# Designing a minibinder for a NUDIX hydrolase

The binder covers a patch of a Roseibium NUDIX hydrolase made of an exposed strand near the N terminus, a tryptophan-bearing stretch, and a nearby segment mixing leucine with charged side chains. Every structure and verdict here comes from computation, with nothing measured in the laboratory.

Target sequence, possibly one domain of the protein: MSNIAELVIPQTAALPLRWNSGKPRVLMITSRETRRWVIPKGWLMKGKKPWESARIEACEEAGALGRIHTKPLGTYHYVKTLPRGESCRCEVHVYPLVVERLKKNWRERDERSRRWFSAKKAAKLVSEPELSALLLELAGSRGANLIPGKLRQIS

Starting 68-residue binder: MSDFERAMRRIREAAERGGGRIDPAAAERLGAELAEILQPRFASDLPPDVRLRADVKPDQVTVLTAVQ

A model of the two together, with the target as the first chain:
């Protein structure tokens, strides 16, 4: 990387989680244009903490409500192609959201499908290698170290 | 060269001229210009009342949102 200014577009994401029989499940949504399976994400907002913005995006995009972690699980990157063909690198900070409730009607319901997947399956569905790696870590034996036990104890 | 690429070039040149520093007023002007260029390019990703802002530093430019 150069020693001169680089453009960073920071974004925030919620990783919506629930545990069934001790195994993590991930709530995924389809992207608007390409209909790929993704996690809820959005822009950082001035005056809001990144995890609060992630919680808002999870509600708006996926209808998911719950308790958000304030420490990220990690980051991933992707390239955004702009309408005029320019490319920008986006850096996404991922916050776990322990889902307590799913809304039946939510803001983007008409634009997105919503489905639970195992963490292993979710890792195969996402396009970003770093996000896939985070999901595999969550699915593995070390997954318990990534998310505090107190937050995993949701009904 | 696109207007986006020219704006980034101007930021990099300002950082070089300043020896790794950018005058705060210049940083604000360069950031405002970049945000105006990016705003319409992200129109499909943004709610209509949300505006982009750019925080310009010699080694990094960060784009954030603000509600109008």
């Amino acid at each position: 990387m150069s020693n001169i200014a680089e453009l960073v577009i920071p974004q925030t994401a919620a990783l919506p989680l629930r545990w069934n029989s001790g195994k993590p499940r991930v709530l995924m949504i389809t992207s608007r244009e390409t209909r790929r399976w993704v996690i809820p994400k959005g822009w950082l907002m001035k005056g809001k903490k990144p995890w609060e913005s992630a919680r808002i995006e999870a509600c708006e995009e996926a209808g998911a409500l719950g308790r958000i972690h304030t420490k990220p699980l990690g980051t991933y990157h992707y390239v955004k192609t702009l309408p005029r063909g320019e490319s920008c690198r986006c850096e996404v900070h991922v916050y776990p959201l322990v889902v307590e409730r799913l809304k039946k009607n939510w803001r983007e319901r008409d634009e997105r499908s919503r489905r639970w997947f195992s963490a292993k399956k979710a890792a195969k569905l996402v396009s970003e290698p770093e996000l896939s790696a985070l999901l595999l870590e969550l699915a593995g034996s070390r997954g318990a170290n990534l998310i505090p036990g107190k937050l995993r104890q949701i009904s | 060269m696109s207007d986006f690429e020219r704006a980034m070039r101007r930021i990099r040149e300002a950082a070089e001229r300043g020896g790794g520093r950018i005058d705060p007023a210049a940083a604000e002007r360069l950031g405002a210009e970049l945000a105006e260029i990016l705003q319409p390019r992200f129109a499909s990703d943004l709610p209509p009342d949300v505006r982009l802002r750019a925080d310009v530093k010699p080694d990094q430019v960060t784009v954030l949102t603000a509600v109008q």

The binder's second strand pairs with the target's exposed strand, while its two helices lie against neighboring side chains. Mutations are always in the binder. Each mutant is compared with the parent sequence, meaning the best design so far.

## The helices and the paired strand

What does R12K/L38A/L52Y do? Arg12 lies against target Ile4 and Ala5, hydrogen-bonding to the latter's backbone. Leu38 grazes target Leu82, and Leu52 rests on target Trp43.

Prediction: The mutant is less likely to bind, by the model, and cannot be placed reliably. Lysine may replace arginine's hydrogen bonding poorly, but the mutations are not tested separately.

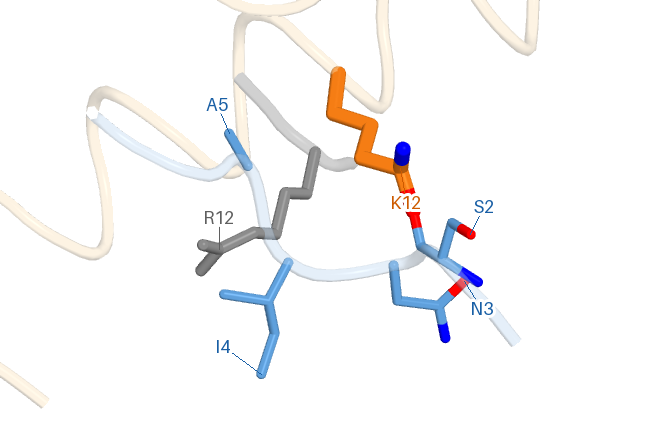
R12K near target Ile4 and Ala5, with the old side chain gray, the new one orange and target residues blue. Dashes in these pictures mark polar contacts in a single prediction; a bond that most other predictions lack is treated as absent in the text.

How does D3V/L38E/A66E fare? Asp3 sits near the similarly charged target Glu86, while Leu38 and Ala66 just brush target Leu82 and Lys46, respectively.

Prediction: Binding becomes less likely, with no dependable modelled arrangement. Removing a repulsion and offering a lysine an acidic partner sound helpful, so the old contacts explain little.

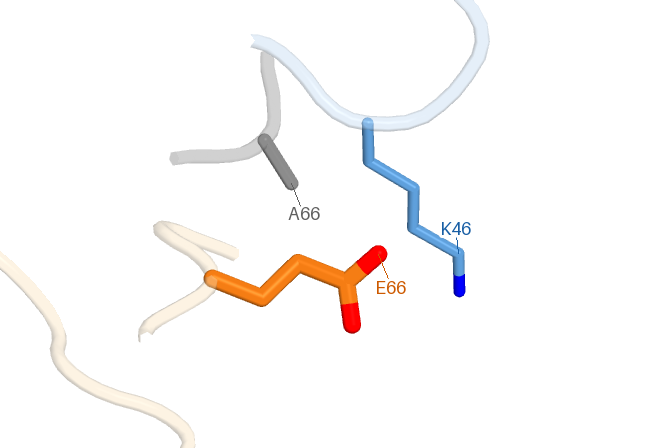
A66E beside target Lys46, with the mutant overlaid on the parent's pose.

What if L64F alone enlarges the strand residue resting on target Leu44?

Prediction: The model finds binding about as likely as before. Phe64 keeps Leu44 and reaches target Lys46, but binder Phe42 loses target Ile9. The ring seems to fit without a net benefit, and it is not kept.

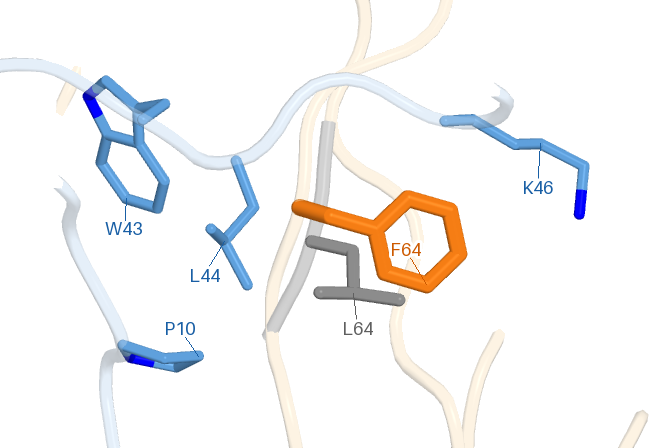
L64F among target Pro10, Trp43, Leu44 and Lys46.

What about S2T/F42Y/D59I? Ser2 skims target Glu86, and Asp59 skims target Ile4 through Glu6. Phe42 nestles among target Ile9, Trp43, Lys80 and Leu82.

Prediction: This mutant is less likely to bind, and its placement is uncertain. A hydroxyl could be awkward in Phe42's largely oily surroundings, though either companion mutation might be responsible.

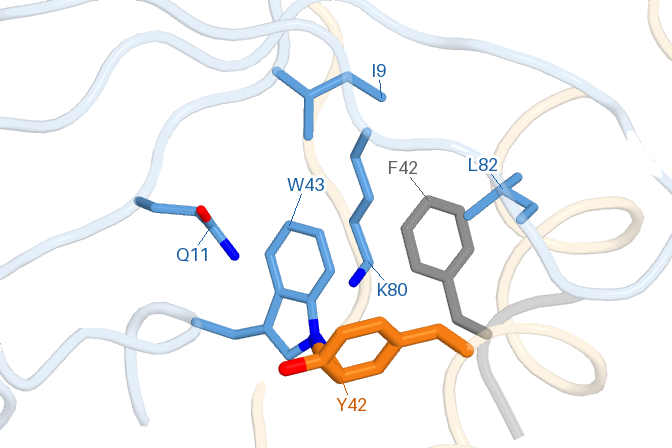
F42Y with target Ile9, Trp43, Lys80 and Leu82.

Where does D3T/Q60E/L64D lead? Asp3 is near target Glu86, Gln60 leans on target Val8, and Leu64 covers target Leu44.

Prediction: The modelled chance of binding falls, and no trustworthy complex emerges. Placing acids against nonpolar side chains plausibly costs more than removing Asp3's charge saves.

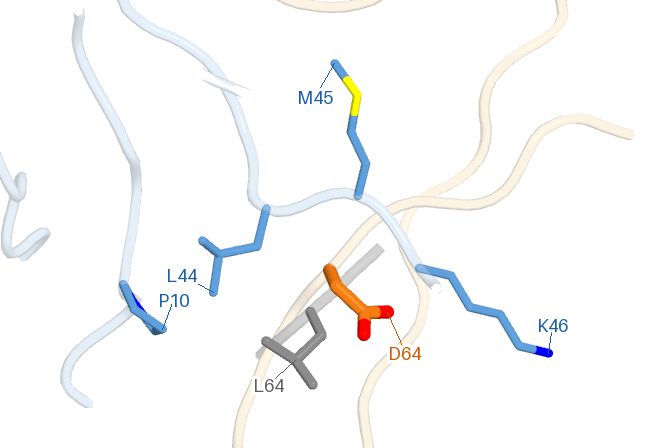
L64D near target Pro10, Leu44 and Lys46.

How does the second helix respond to R41K/F42M/D45P? Arg41 touches target Leu82 and forms a salt bridge with target Glu86, close to the positive target Arg84. Phe42 sits between target Ile9, Trp43, Lys80 and Leu82, and Asp45 pairs with that lysine.

Prediction: By the model, binding is less likely, with no settled position. Proline cannot form the salt bridge and may distort the helix, making it a suspect.

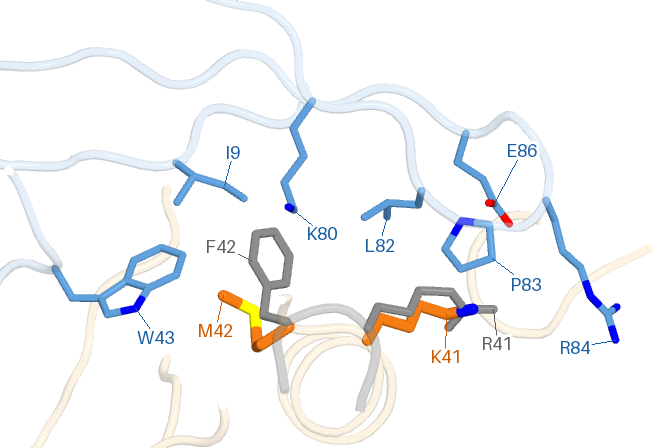
R41K and F42M near target Trp43, Lys80, Leu82 and Glu86.

What follows from L38R/K57M/V63A? Leu38 and Lys57 lightly touch target Leu82 and Ala5, respectively. Val63 bonds backbone to backbone with target Val8 and lies against target Ile9.

Prediction: The mutant is less likely to bind, and the model cannot seat it convincingly. Alanine offers less nonpolar surface and favors strands less than valine, which may contribute.

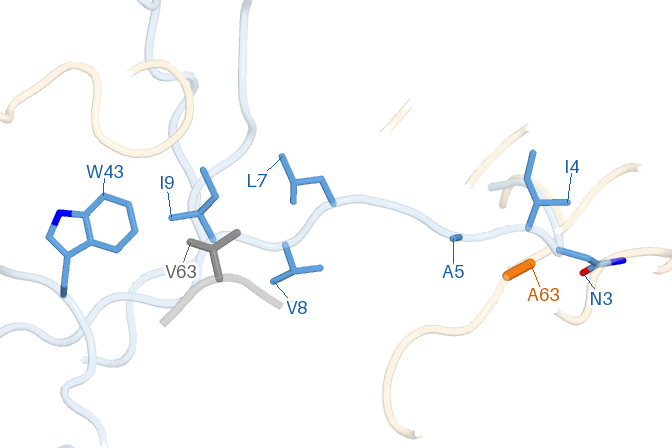
V63A near target Val8, Ile9 and Trp43, with the mutant overlaid on the parent's pose.

What happens with D23E/R41Y/D45E? Asp23 has no lasting target contact. Arg41 meets target Leu82 and Glu86 near Arg84, and Asp45 forms a salt bridge with target Lys80.

Prediction: Binding is more likely, by the model, and this becomes the parent sequence. Glu45 keeps the salt bridge and adds a hydrogen bond to target Trp43, probably thanks to its longer reach. Tyr41 gives up its predecessor's salt bridge but lies against target Leu82 and Pro83, with a backbone hydrogen bond involving Lys80. Glu23 stays clear of the target. The credit cannot be divided.

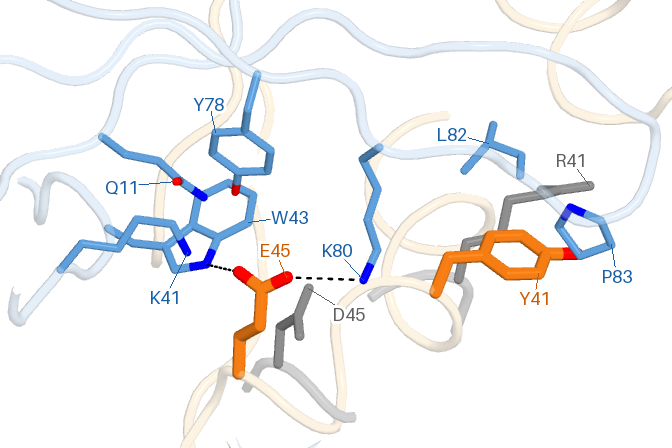
R41Y and D45E with target Trp43, Lys80, Leu82 and Pro83.

## The strand edge and its approach loop

What is the effect of F42P/D59E/Q60L? Phe42 now touches target Trp43 and Lys80, Asp59 makes a backbone hydrogen bond with target Glu6, and Gln60 rests on target Val8.

Prediction: This mutant is far less likely to bind and has no reliable modelled position. Proline removes an aromatic contact and a helical backbone NH, a plausible though unisolated cause.

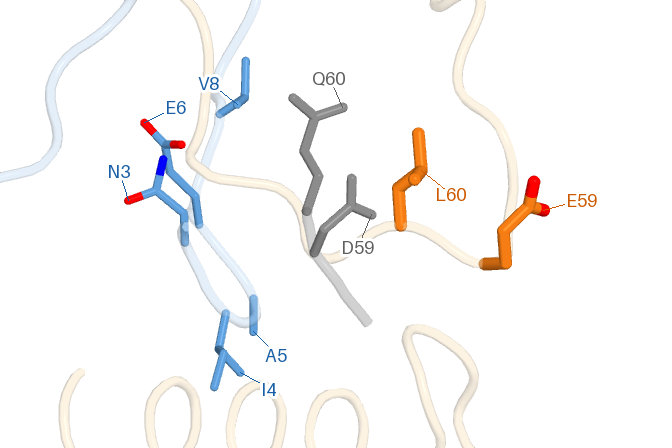
Q60L and D59E near target Ala5, Glu6 and Val8, with the mutant overlaid on the parent's pose.

How about E5K/A15T/P47A? Glu5 touches the similarly charged target Glu86, Ala15 grazes target Ile4, and Pro47 has no consistent partner.

Prediction: The computed likelihood hardly moves, so the parent sequence stays. Lys5 only brushes Glu86, while Thr15 meets Ile4 and hydrogen-bonds to target Ala5's backbone. Binder Glu45 and Leu46 lose their interactions with target Trp43, perhaps cancelling the gains.

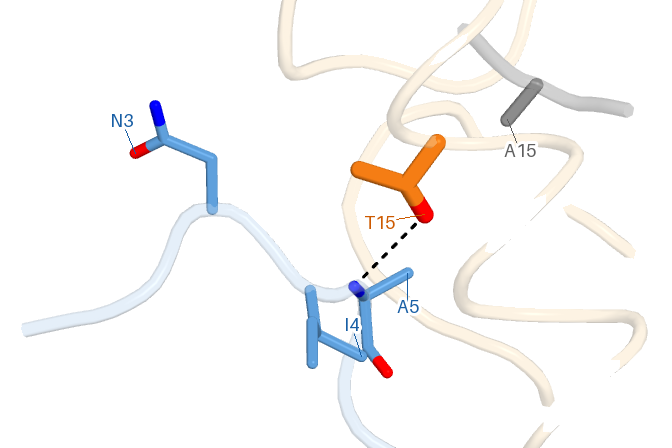
A15T beside target Asn3, Ile4 and Ala5.

What comes of P58E/D59L/L64V? Pro58 and Asp59 make backbone hydrogen bonds with target Ala5 and Glu6, respectively, and Leu64 contacts target Leu44.

Prediction: Binding is far less likely, by the model, which finds no credible arrangement. Backbone bonds need no particular side chain, but replacing proline and aspartate could reshape the loop presenting them.

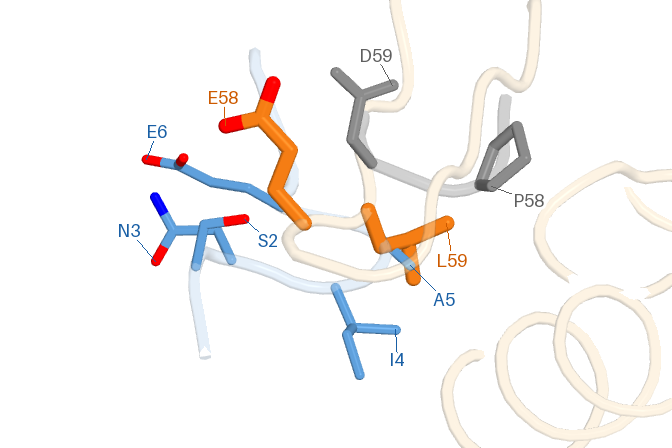
D59L and P58E near target Ile4, Ala5 and Glu6, with the mutant overlaid on the parent's pose.

What does T62V do alone? Thr62 rests on target Pro10, and the mutation swaps its hydroxyl for a methyl group.

Prediction: The mutant is far more likely to bind, by the model, and becomes the parent sequence. The binder shifts, with its strand pairing moving by one residue. Val62 now lies against target Leu7 and bonds to the backbones of target Glu6 and Val8, the role Val61 originally held. Leu64 moves to target Ile9 and Trp43, binder Leu38 gains Leu7, and the backbone bonds at binder positions 58 and 59 disappear. A fully nonpolar side chain probably suits Leu7 better than threonine would, favoring the new alignment.

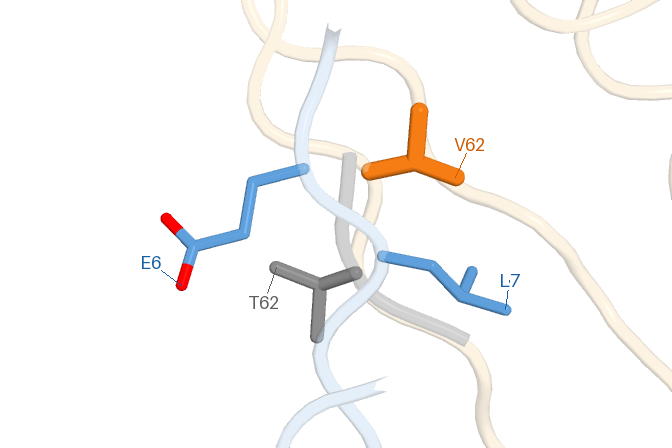
T62V with target Glu6 and Leu7, with the old binder overlaid on the new pose.

## The nonpolar face and its rim

How does F4Q/V50I/L64I turn out? Phe4 touches target Leu7, Leu82 and Glu86, and Val50 touches target Met45. Leu64 bonds to target Val8's backbone and lies against target Ile9 and Trp43.

Prediction: The model rates binding far less likely. Gln4 keeps Glu86 but loses both leucines. Ile64 retains its backbone bond and Trp43 while trading Ile9 for Leu7, and Ile50 still meets Met45. Lost nonpolar coverage at position 4, position 64 or both is the likely cost.

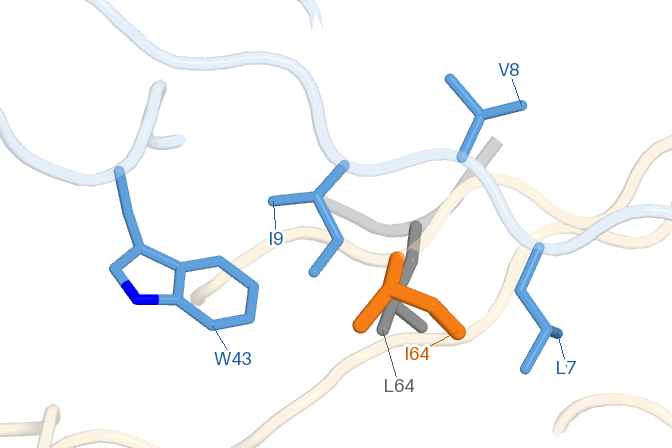
L64I among target Leu7, Val8, Ile9 and Trp43.

What about M8Q/Y41R/Q60G? Met8 lies along target Ala5, Glu6 and Leu7. Tyr41 touches target Leu82 and Pro83 and now hydrogen-bonds to target Glu86, while Gln60 leans on Ala5.

Prediction: Modelled binding becomes more likely, and these mutations are carried forward. Gln8 and Gly60 both hydrogen-bond to Ala5's backbone. The restored Arg41 forms a salt bridge with Glu86 despite nearby target Arg84. These polar pairings may together secure the rim, and they suggest tyrosine is dispensable at position 41.

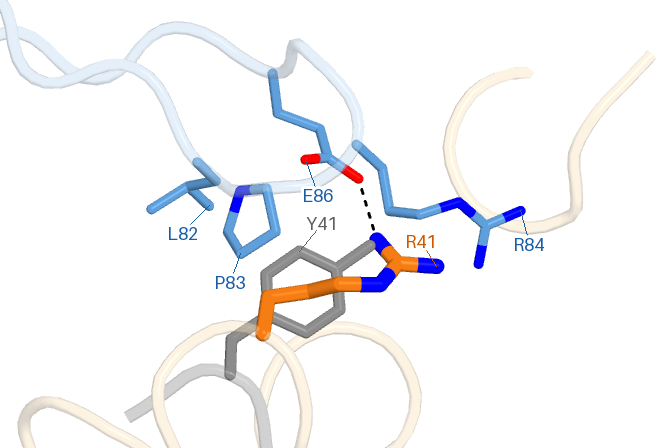
Y41R with target Leu82, Pro83, Arg84 and Glu86.

What happens with L46G/L52R/V63Q? Both leucines rest on target Trp43, and Val63 now sits against target Pro10.

Prediction: This mutant is less likely to bind, by the model. Arg52 and Gln63 keep the old partners, but Gly46 loses Trp43, as does binder Glu45. Uncovering the tryptophan probably hurts, as may the more polar neighbors for it and Pro10.

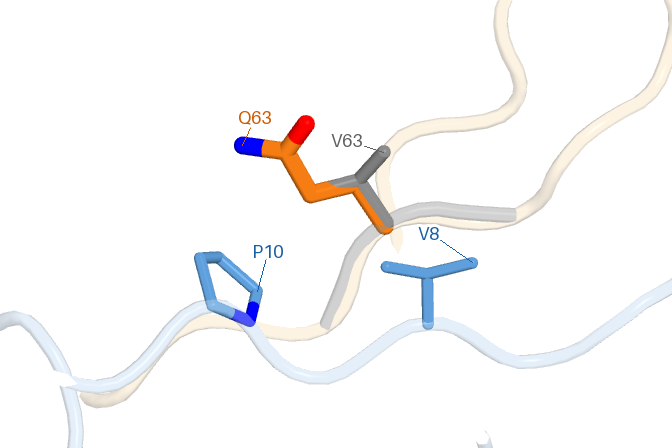
V63Q beside target Val8 and Pro10.

Where does L34Y/G60F/L64W take the design? Leu34 has no regular target contact. Gly60 and Leu64 bond to the backbones of target Ala5 and Val8, respectively, and Leu64 also meets target Ile9 and Trp43.

Prediction: The computed chance of binding drops sharply, and the binder shifts. Phe60 moves to target Val8 and Pro10, and Trp64 to target Leu44, Met45 and Lys46, both losing their backbone bonds. Tyr34 merely grazes Ile9. The large rings may not fit the parent's strand alignment.

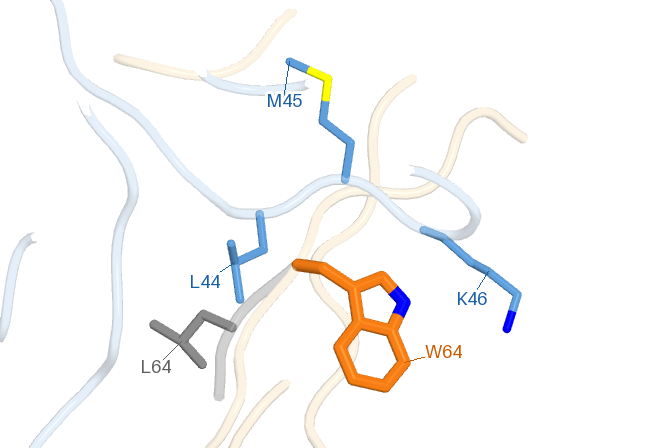
L64W near target Leu44, Met45 and Lys46, with the old binder overlaid on the new pose.

What if V67Q makes the residue against target Lys46 polar?

Prediction: The model sees little difference in the likelihood of binding, and Val67 stays. Gln67 keeps the same contact, suggesting that this end of the strand accepts either chemistry.

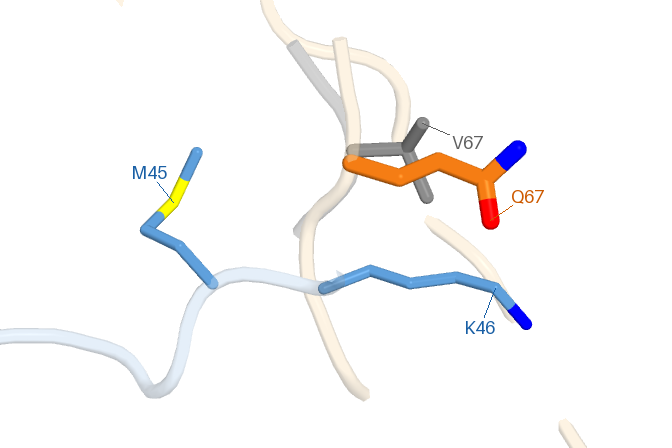
V67Q beside target Met45 and Lys46.

How does A15L/G60M/V61L compare? Ala15 brushes target Ile4, Gly60 bonds to target Ala5's backbone, and Val61 touches target Asn3 and Val8.

Prediction: Binding is about equally likely, by the model, leaving the parent sequence unchanged. Leu15 and Met60 reach target Met1, Met60 bonds to target Glu6's backbone, and Leu61 meets Glu6 and Val8. Binder Ile11 and Val62 lose Ala5. The target's N terminus appears to exchange contacts readily, so glycine is not essential at position 60.

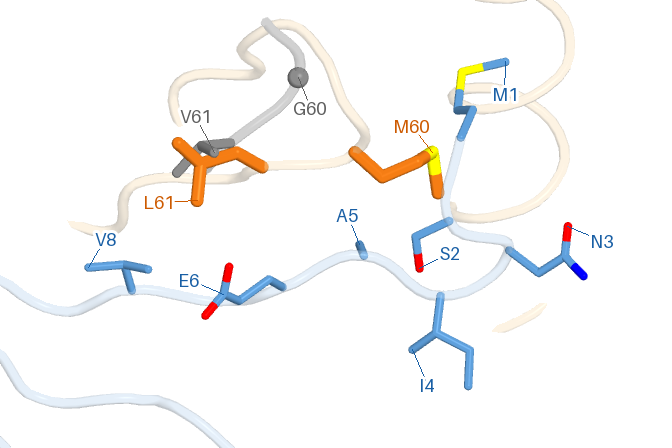
G60M and V61L along target Met1, Ile4, Ala5, Glu6 and Val8.

What does F42L do to the residue now between target Ile9, Trp43 and Leu82?

Prediction: The modelled likelihood of binding stays level, and Phe42 is retained. Leu42 keeps Trp43 and Leu82 but loses Ile9, while neighboring contacts rearrange. Nonpolar bulk seems sufficient here without an aromatic ring.

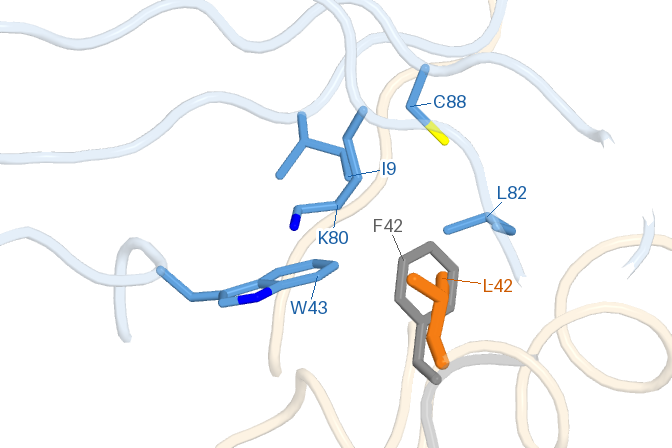
F42L among target Ile9, Trp43, Lys80 and Leu82.

## The whole interface

The best design carries M8Q/D23E/D45E/Q60G/T62V, with Arg41 back as it began. By the model, it is far more likely to bind than the start, and its interface is confidently predicted.

Final sequence: MSDFERAQRRIREAAERGGGRIEPAAAERLGAELAEILQPRFASELPPDVRLRADVKPDGVVVLTAVQ

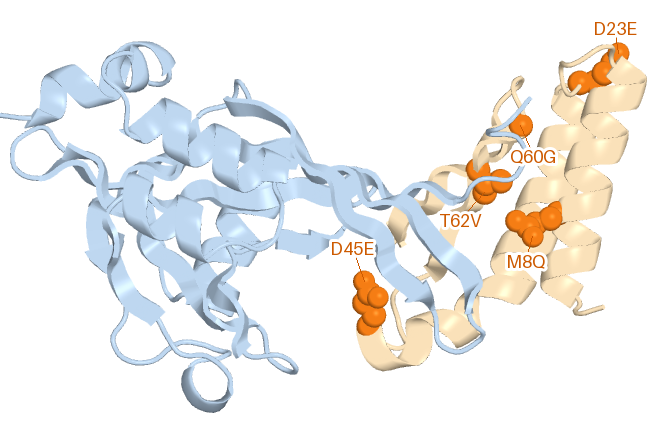
The final complex, with the target pale blue, the binder pale orange and side chains that differ from the start as orange spheres.

The predictions favor a binder strand paired with the backbone of target Ala5, Glu6 and Val8, with Val62 against target Leu7 and Leu64 against target Ile9 and Trp43. Valine at position 62 has the clearest support, since its large gain comes from a single mutation. Around this strand, the model favors nonpolar cover: binder Phe4 and Leu38 on Leu7, Leu46 and Leu52 on Trp43, and phenylalanine or leucine at position 42.

At the rim, the favored design pairs binder Glu45 with target Lys80 and Trp43, Arg41 with target Glu86, and Gln8 with target Ala5's backbone. Positions 15, 60, 61 and 67 allow some variety. The predictions argue against prolines at positions 42 and 45, stripping nonpolar side chains from Leu7 or Trp43, and large rings at both 60 and 64 in the final alignment, although each warning rests on mutants with several changes.